# Fitting a two-helix binder to ribosomal protein bS16

A tyrosine sat on one strand of the target, with a phenylalanine and a leucine nearby forming a hydrophobic patch and several arginines further out. That target was bS16, a protein of the small ribosomal subunit, from the Parcubacteria group. The binder was a 69-residue miniprotein with two helices.

Target sequence: MLVIRLARIGRKNSPAFRLVVQEKTQAPKAAAKEILGHYNPLLKDRKDQLKIHAERVKYWLSVGAQTSNTVHNMLVETGVISAPKRRSVKSKKKATTAETEKKAEEPKKAEVKEVKTT

Starting binder: DENEETLEDFADIMLEEYKQNYEYLSYEYKKSNGKEAKKLKKKMLKFLKKMLKDFLEDYKYIYNRLKNQ

All structures and outcomes here were computed, and no affinity was measured. A script chose the mutations, which all belonged to the binder. Each variant was built on the best design up to that point, the baseline, and compared with it.

At the start, the binder's I13, on helix 1, rested against the target's L6, F17, Y39 and M74. Helix 2 lay along the target loops carrying P15 and P41.

## Along the two helices

The first variant combined D9L, K50Y and Y61F, and was predicted to be neutral. On helix 1, D9 had formed a salt bridge with the target's R46, whereas leucine lay against the target's Y39 and M74 in a shifted pose. F61 kept tyrosine's contacts with the target's N13, P15 and L42, and position 50 stayed clear of the interface. The starting design remained the baseline.

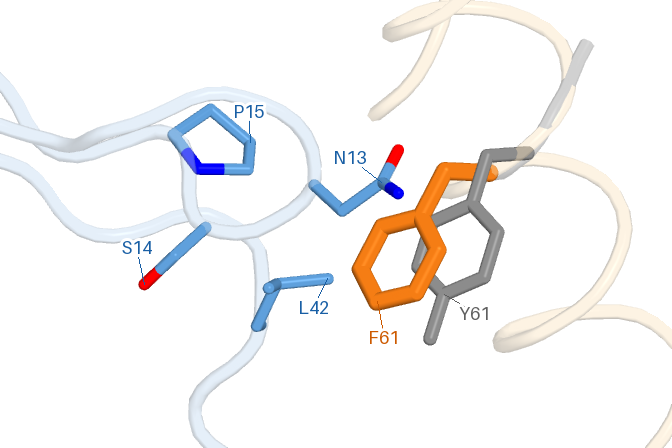
Y61F near the target's N13, S14, P15 and L42, with the old binder laid onto the new pose, the old side chain gray, the new one orange and target residues blue. Only one of the repeated predictions is pictured each time, with dashes for its possible hydrogen bonds; only those that persist from model to model count as bonds in the text.

D9L and Y61F alone also left predicted binding about the same, so K50Y had made little difference. The same contacts appeared, and the binder's T6 lost a hydrogen bond to the target's Q49. Hydrophobic packing may have roughly offset the lost polar contacts. Neither mutation was kept.

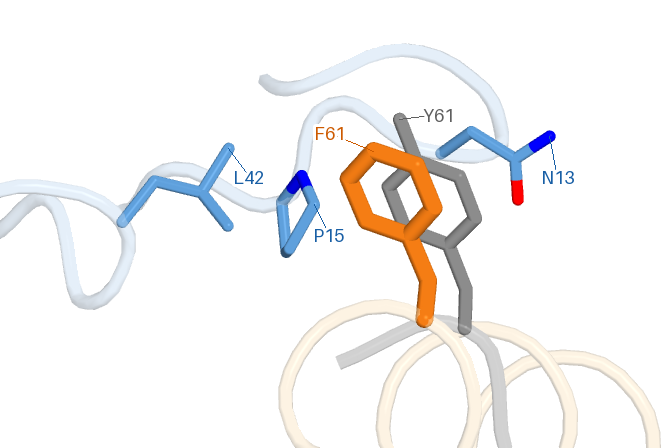
Y61F beside the target's N13, P15 and L42.

L15F, Y18N and Y59R together came out level in the prediction and were set aside. L15 and Y59 had touched K103 and E101 in the target's charged tail, but none of the new residues made a steady contact. Meanwhile, the binder's E17 gained a hydrogen bond to the backbone of the target's R8. The tail contacts appeared dispensable.

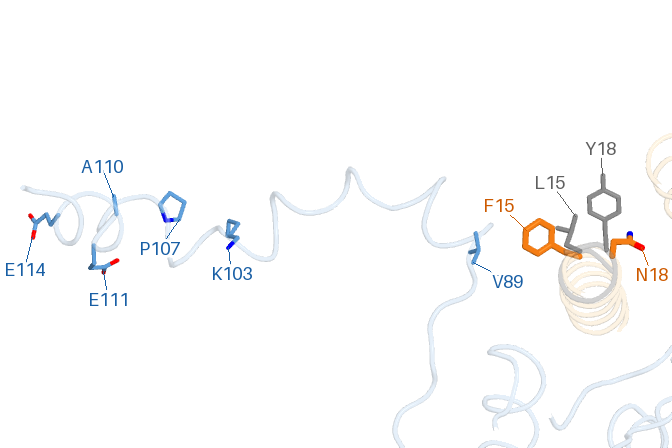
L15F and Y18N with the target's V89, K103, P107, A110, E111 and E114.

A variant carrying Q20N, D58I, Y61F and I62Y was predicted to bind worse and was dropped. Previously, Q20 had hydrogen-bonded to the target's R5, D58 had paired with its R8, and I62 had touched its P15 and P41. Isoleucine cannot form a salt bridge, but the variant's placement was too uncertain for its contacts to explain the result.

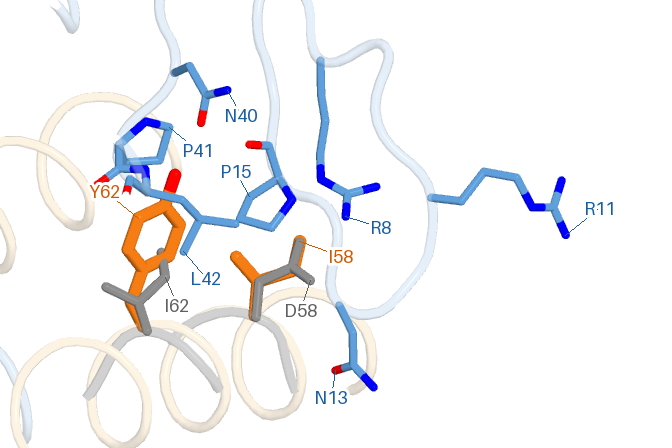
I62Y and D58I near the target's R8, N13, P15, P41 and L42, with the variant laid onto the earlier design's pose.

E5Y, Y18M and Y61Q were predicted to weaken binding and were also dropped. They removed the charge that had paired with the target's R46 and the ring that had covered its P15 and L42. Either loss could have mattered, although the model again found no reliable placement.

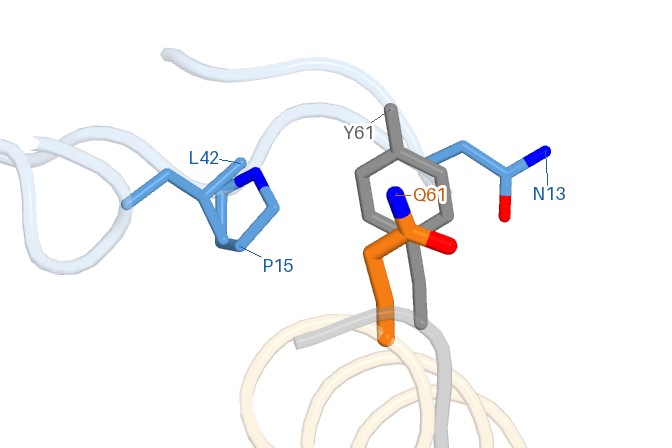
Y61Q with the target's N13, P15 and L42.

## The target's strands and neighboring loops

Q20D, K30R and R65H came out ahead in the prediction and formed the new baseline. On helix 1, D20 turned a hydrogen bond with the target's R5 into a salt bridge, a natural match for arginine. On helix 2, H65 touched the target's L42 and hydrogen-bonded to its backbone, where R65 had made no lasting contact. The binder's Q69 reached that backbone too as the pose moved, while R30 stayed off the interface. Either region could have supplied the gain.

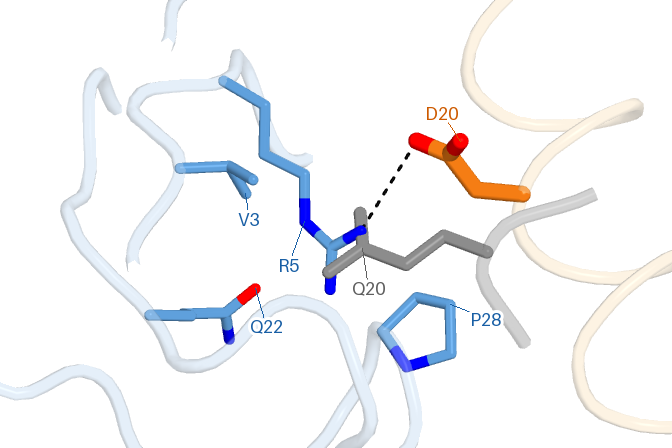
Q20D among the target's V3, R5, Q22 and P28.

Next came T6K, I13V and D58Q, which were predicted to strengthen binding and were carried forward. K6 exchanged contacts with the target's P41 and Q49 for a hydrogen bond to its K44 backbone. The smaller V13 kept the target's L6, F17 and Y39 but let go of T70 and M74. Q58 gave up the salt bridge to the target's R8 and hydrogen-bonded to N13, including its backbone. The binder's F10 also settled against the target's P15 and P41, suggesting that the combination let helix 1 seat differently.

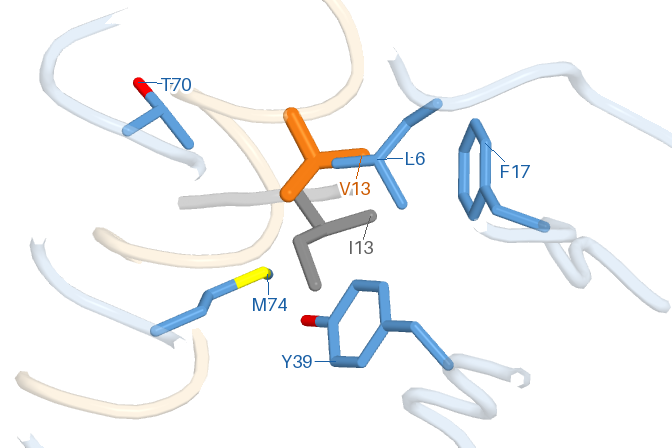
I13V with the target's L6, F17, Y39, T70 and M74.

With V13L and H65Q, predicted binding was far weaker, and the baseline stood. L13 reached the target's T70 in addition to valine's partners, while Q65 still touched the target's L42 but lacked the backbone hydrogen bond. The pose shifted, and the binder's K6 and D9 lost their bonds to the target's K44 and R46. Leucine may have fitted the patch poorly, though its effect could not be separated from the loss of histidine.

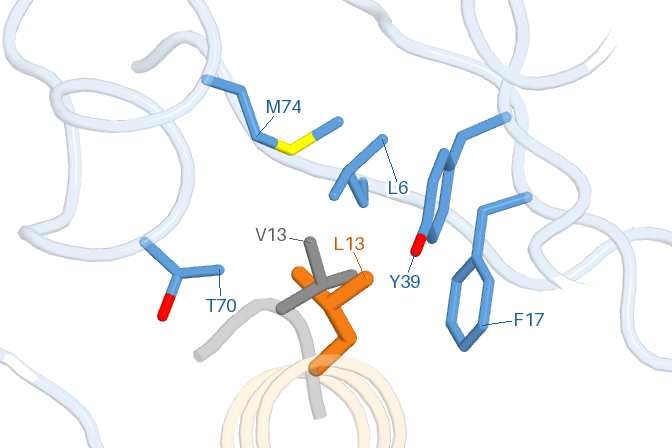
V13L with the target's L6, F17, Y39, T70 and M74.

Y24F, E57Q and Q58A came out behind in the prediction and were discarded. F24 stayed on the target's Q26 and A27, trading P28 for T25, and position 57 only grazed the target either way. Alanine could not reproduce Q58's hydrogen bonds to the target's N13, which seemed the likeliest cost.

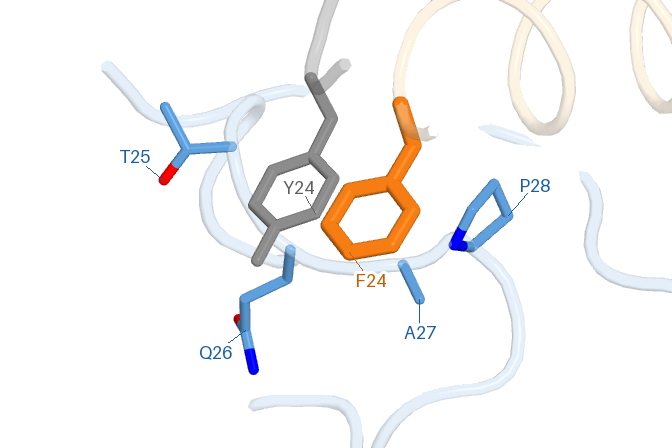
Y24F beside the target's T25, Q26, A27 and P28.

The combination of E16Y, E17D and Y61H was predicted to be neutral and was not adopted. Y16 replaced a hydrogen bond to the target's S68 with packing against S68, T70 and V89. D17 bonded to the target's R8 backbone, where glutamate had leaned on R8 and F17. H61 only brushed the target's N13 and L42, losing tyrosine's hydrogen bond to the N13 backbone. Gains and losses may have cancelled.

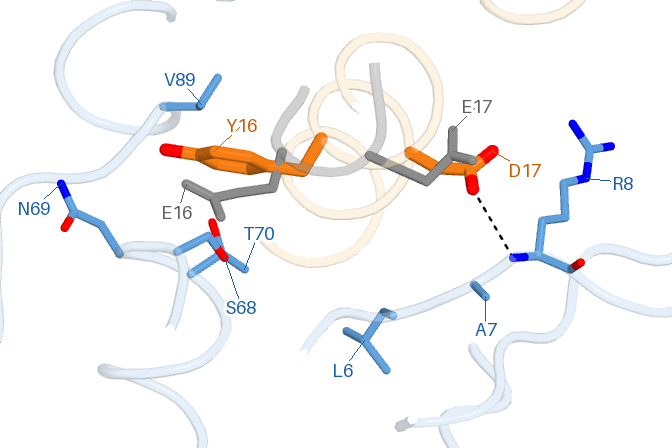
E17D and E16Y near the target's L6, R8, S68, T70 and V89.

## Helix 1 and the target's helices

E5D, D9R, L52V and Y61F gave a variant predicted to bind more tightly, and it became the baseline. D9 had paired with the target's R46 but also sat near its negatively charged E77. R9 reversed that arrangement, forming a salt bridge with E77 while lying near the positive R46. It also hydrogen-bonded to the target's Q49 and stretched across Y39, L50 and M74, a mixed surface suited to arginine's long chain and charged tip.

The backbone of D5 gained a hydrogen bond to the target's R46, and V52 made no contact. F61 touched the target's N13 and P15 without tyrosine's hydrogen bond. R9 was a plausible source of the gain, but it was not tested alone.

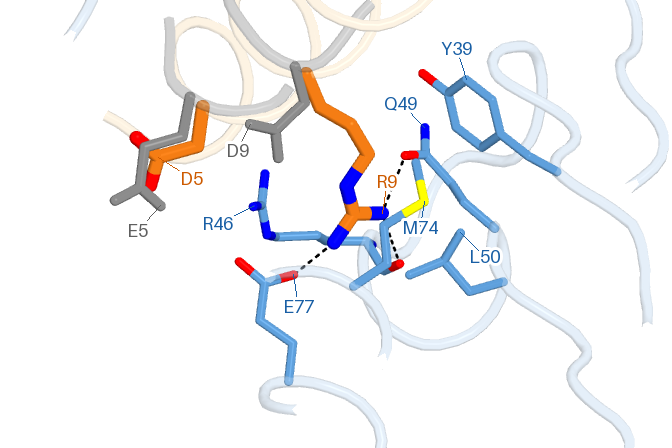
D9R and E5D with the target's Y39, R46, Q49, L50, M74 and E77.

K6H with H65D was predicted to be deleterious and was not kept. H6 bonded to the target's P41 backbone and Q49 instead of its K44 backbone. D65 still touched the target's L42 but lost the hydrogen bond, as might be expected of a carboxylate, which normally cannot donate one. In the altered pose, the binder's R9 also lost its contacts with the target's R46 and Q49.

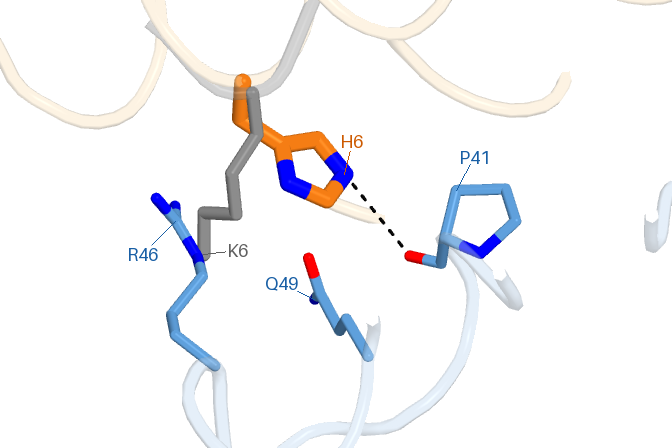
K6H near the target's P41, R46 and Q49, with the old binder laid onto the new pose.

The variant with E16L and N21F was predicted to bind more weakly, leaving the baseline unchanged. L16 still lay against the target's S68 and T70 but could not accept their hydrogen bonds as glutamate had. F21 touched the target's P28, just as asparagine did. Covering hydroxyl groups without a polar partner may have been costly.

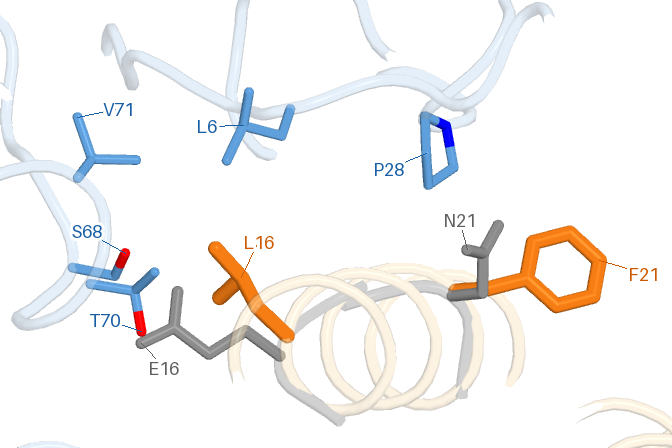
E16L and N21F with the target's L6, P28, S68, T70 and V71, the old binder laid onto the new pose.

K6E, R9H and E16L also fell behind in the prediction and were dropped. E6 gained a salt bridge to the target's R46 and a hydrogen bond to its Q49, but gave up the K44 backbone. The shorter H9 kept only the target's Y39 and M74, and L16 again lacked hydrogen bonds. The new charge pair apparently did not cover these losses.

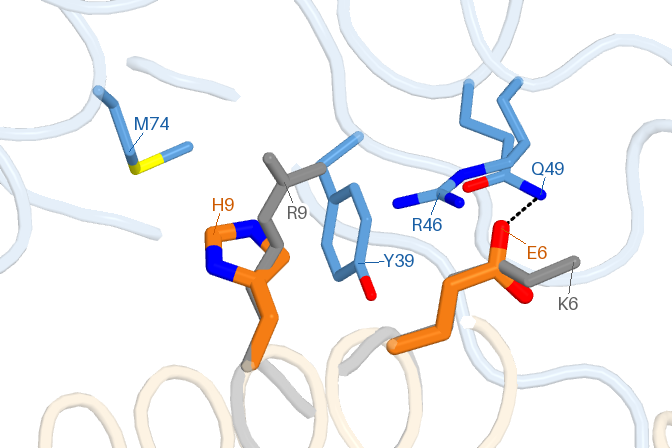
R9H and K6E near the target's Y39, R46, Q49 and M74, with the old binder laid onto the new pose.

## The flanks of the hydrophobic patch

E16D and I62Y were predicted to be beneficial, and both entered the baseline. D16 kept the hydrogen bond to the target's S68 and still touched T70, though without bonding to it. Y62 left the target's P15, stayed against P41 and L42, and added hydrogen bonds to the P41 backbone and Q49, which isoleucine's side chain could not make. Those bonds offered a likely explanation, although I62Y had also appeared in an earlier combination predicted to bind worse.

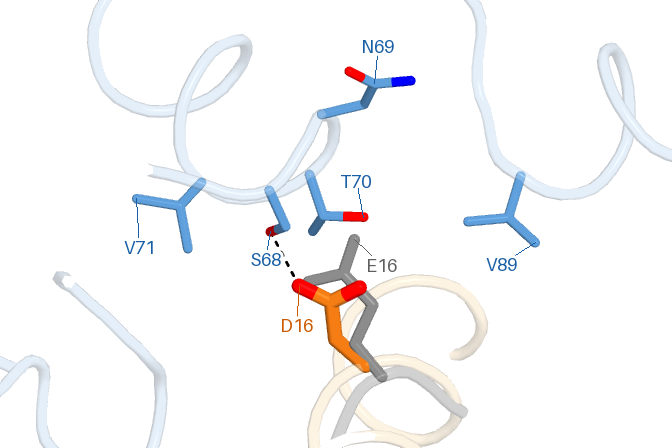
E16D beside the target's S68, N69, T70, V71 and V89.

Together, R9L, D20N and D54E were predicted to weaken binding and were discarded. Of arginine's partners on the target, L9 retained only Y39. The uncharged N20 touched the target's R5 without a salt bridge, and E54 lost the one D54 had made with the target's R8. Charge pairing thus disappeared across the site, with no single loss isolated.

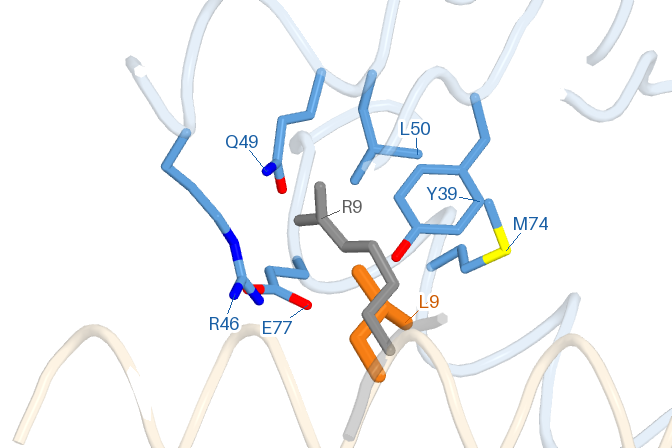
R9L with the target's Y39, R46, Q49, L50, M74 and E77.

E23D and S26E made no clear difference to predicted binding and were not retained. E23 had only skimmed the target's K24, and neither new residue held a contact, consistent with their place at the margin of the interface.

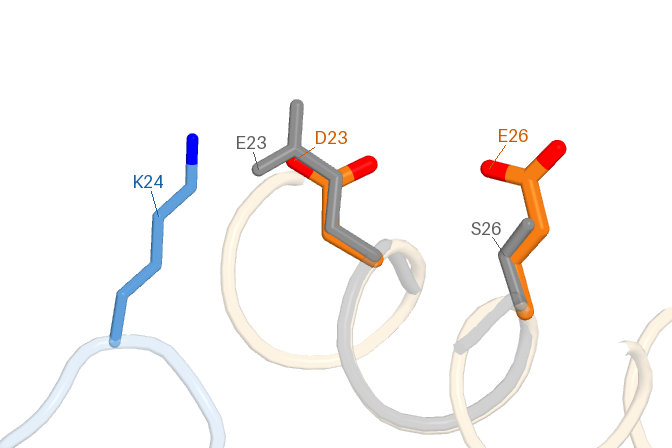
E23D and S26E near the target's K24.

Pairing R9L with E17V was likewise predicted to be neutral, so the baseline stayed. L9 lost arginine's polar bonds but lay against the target's Y39, R46 and M74. V17 left the target's R8 for the hydrophobic L6 and F17, and the binder's F10 also reached that phenylalanine. Extra nonpolar packing may have compensated for the missing arginine.

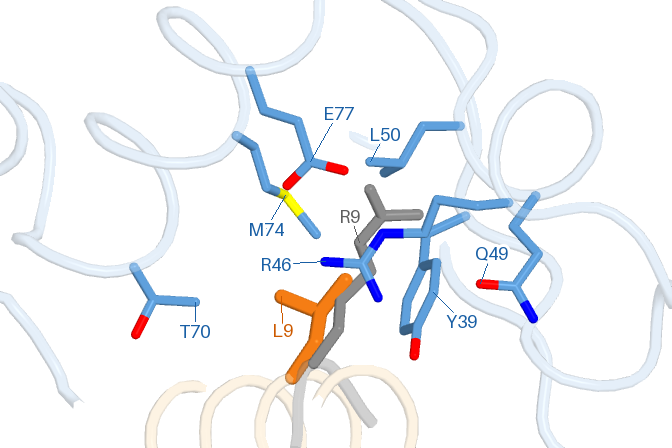
R9L among the target's Y39, R46, Q49, L50, T70, M74 and E77.

E8Q, R9L and H65Y came out behind in the prediction and were not kept. Position 8 made no steady contact before or after, and Y65 preserved histidine's packing and hydrogen bond at the target's L42. L9 touched only the target's Y39, which pointed to the loss of arginine, without compensating packing, as the probable cause.

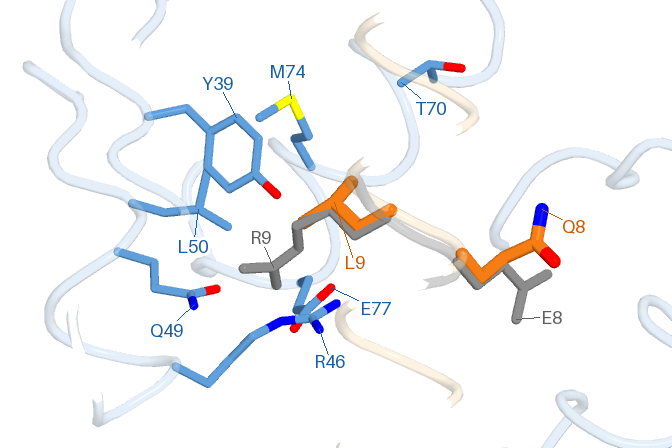
R9L and E8Q with the target's Y39, R46, Q49, L50, T70, M74 and E77.

## The whole interface

The best design overall was the baseline formed by E16D and I62Y. It was predicted to bind far better than the start, with a confidently modelled interface. It carried E5D, T6K, D9R, I13V, E16D, Q20D, K30R, L52V, D58Q, Y61F, I62Y and R65H.

Final binder: DENEDKLERFADVMLDEYKDNYEYLSYEYRKSNGKEAKKLKKKMLKFLKKMVKDFLEQYKFYYNHLKNQ

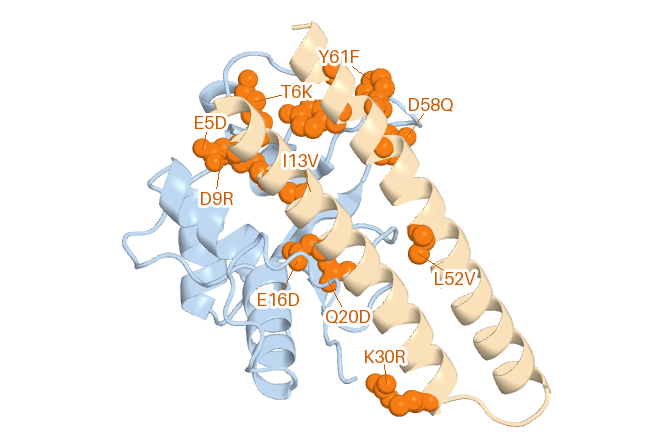
The final complex, with the target pale blue, the binder pale orange and the side chains that differ from the start as orange spheres.

Because mutations came in groups, the predictions favored a pattern more clearly than any one residue. At its center were the binder's F10, V13 and M14, hydrophobic side chains covering the target's L6, P15, F17, Y39 and P41. Arginine at binder position 9 spanned the target's Y39 and M74 and paired with E77. Leucine there held level in the prediction only when it also reached M74.

Around that center, the predictions favored aspartates at binder positions 20 and 54 for the target's R5 and R8, and a hydrogen-bond acceptor at 16 for its S68. The target's loops were met by hydrogen-bonding side chains, with the binder's K6 at K44, Q58 at N13, Y62 at P41 and H65 at L42. Rings at binder positions 24 and 61 covered the target's P28 and P15.

The changes to avoid, judging from the combinations predicted to bind worse, were leucine at binder position 13 or 16, alanine at 58, and glutamine or aspartate at 65. Overall, the predictions favored a compact hydrophobic center, matched charges beside it, and hydrogen bonds to the exposed backbone of the target's loops.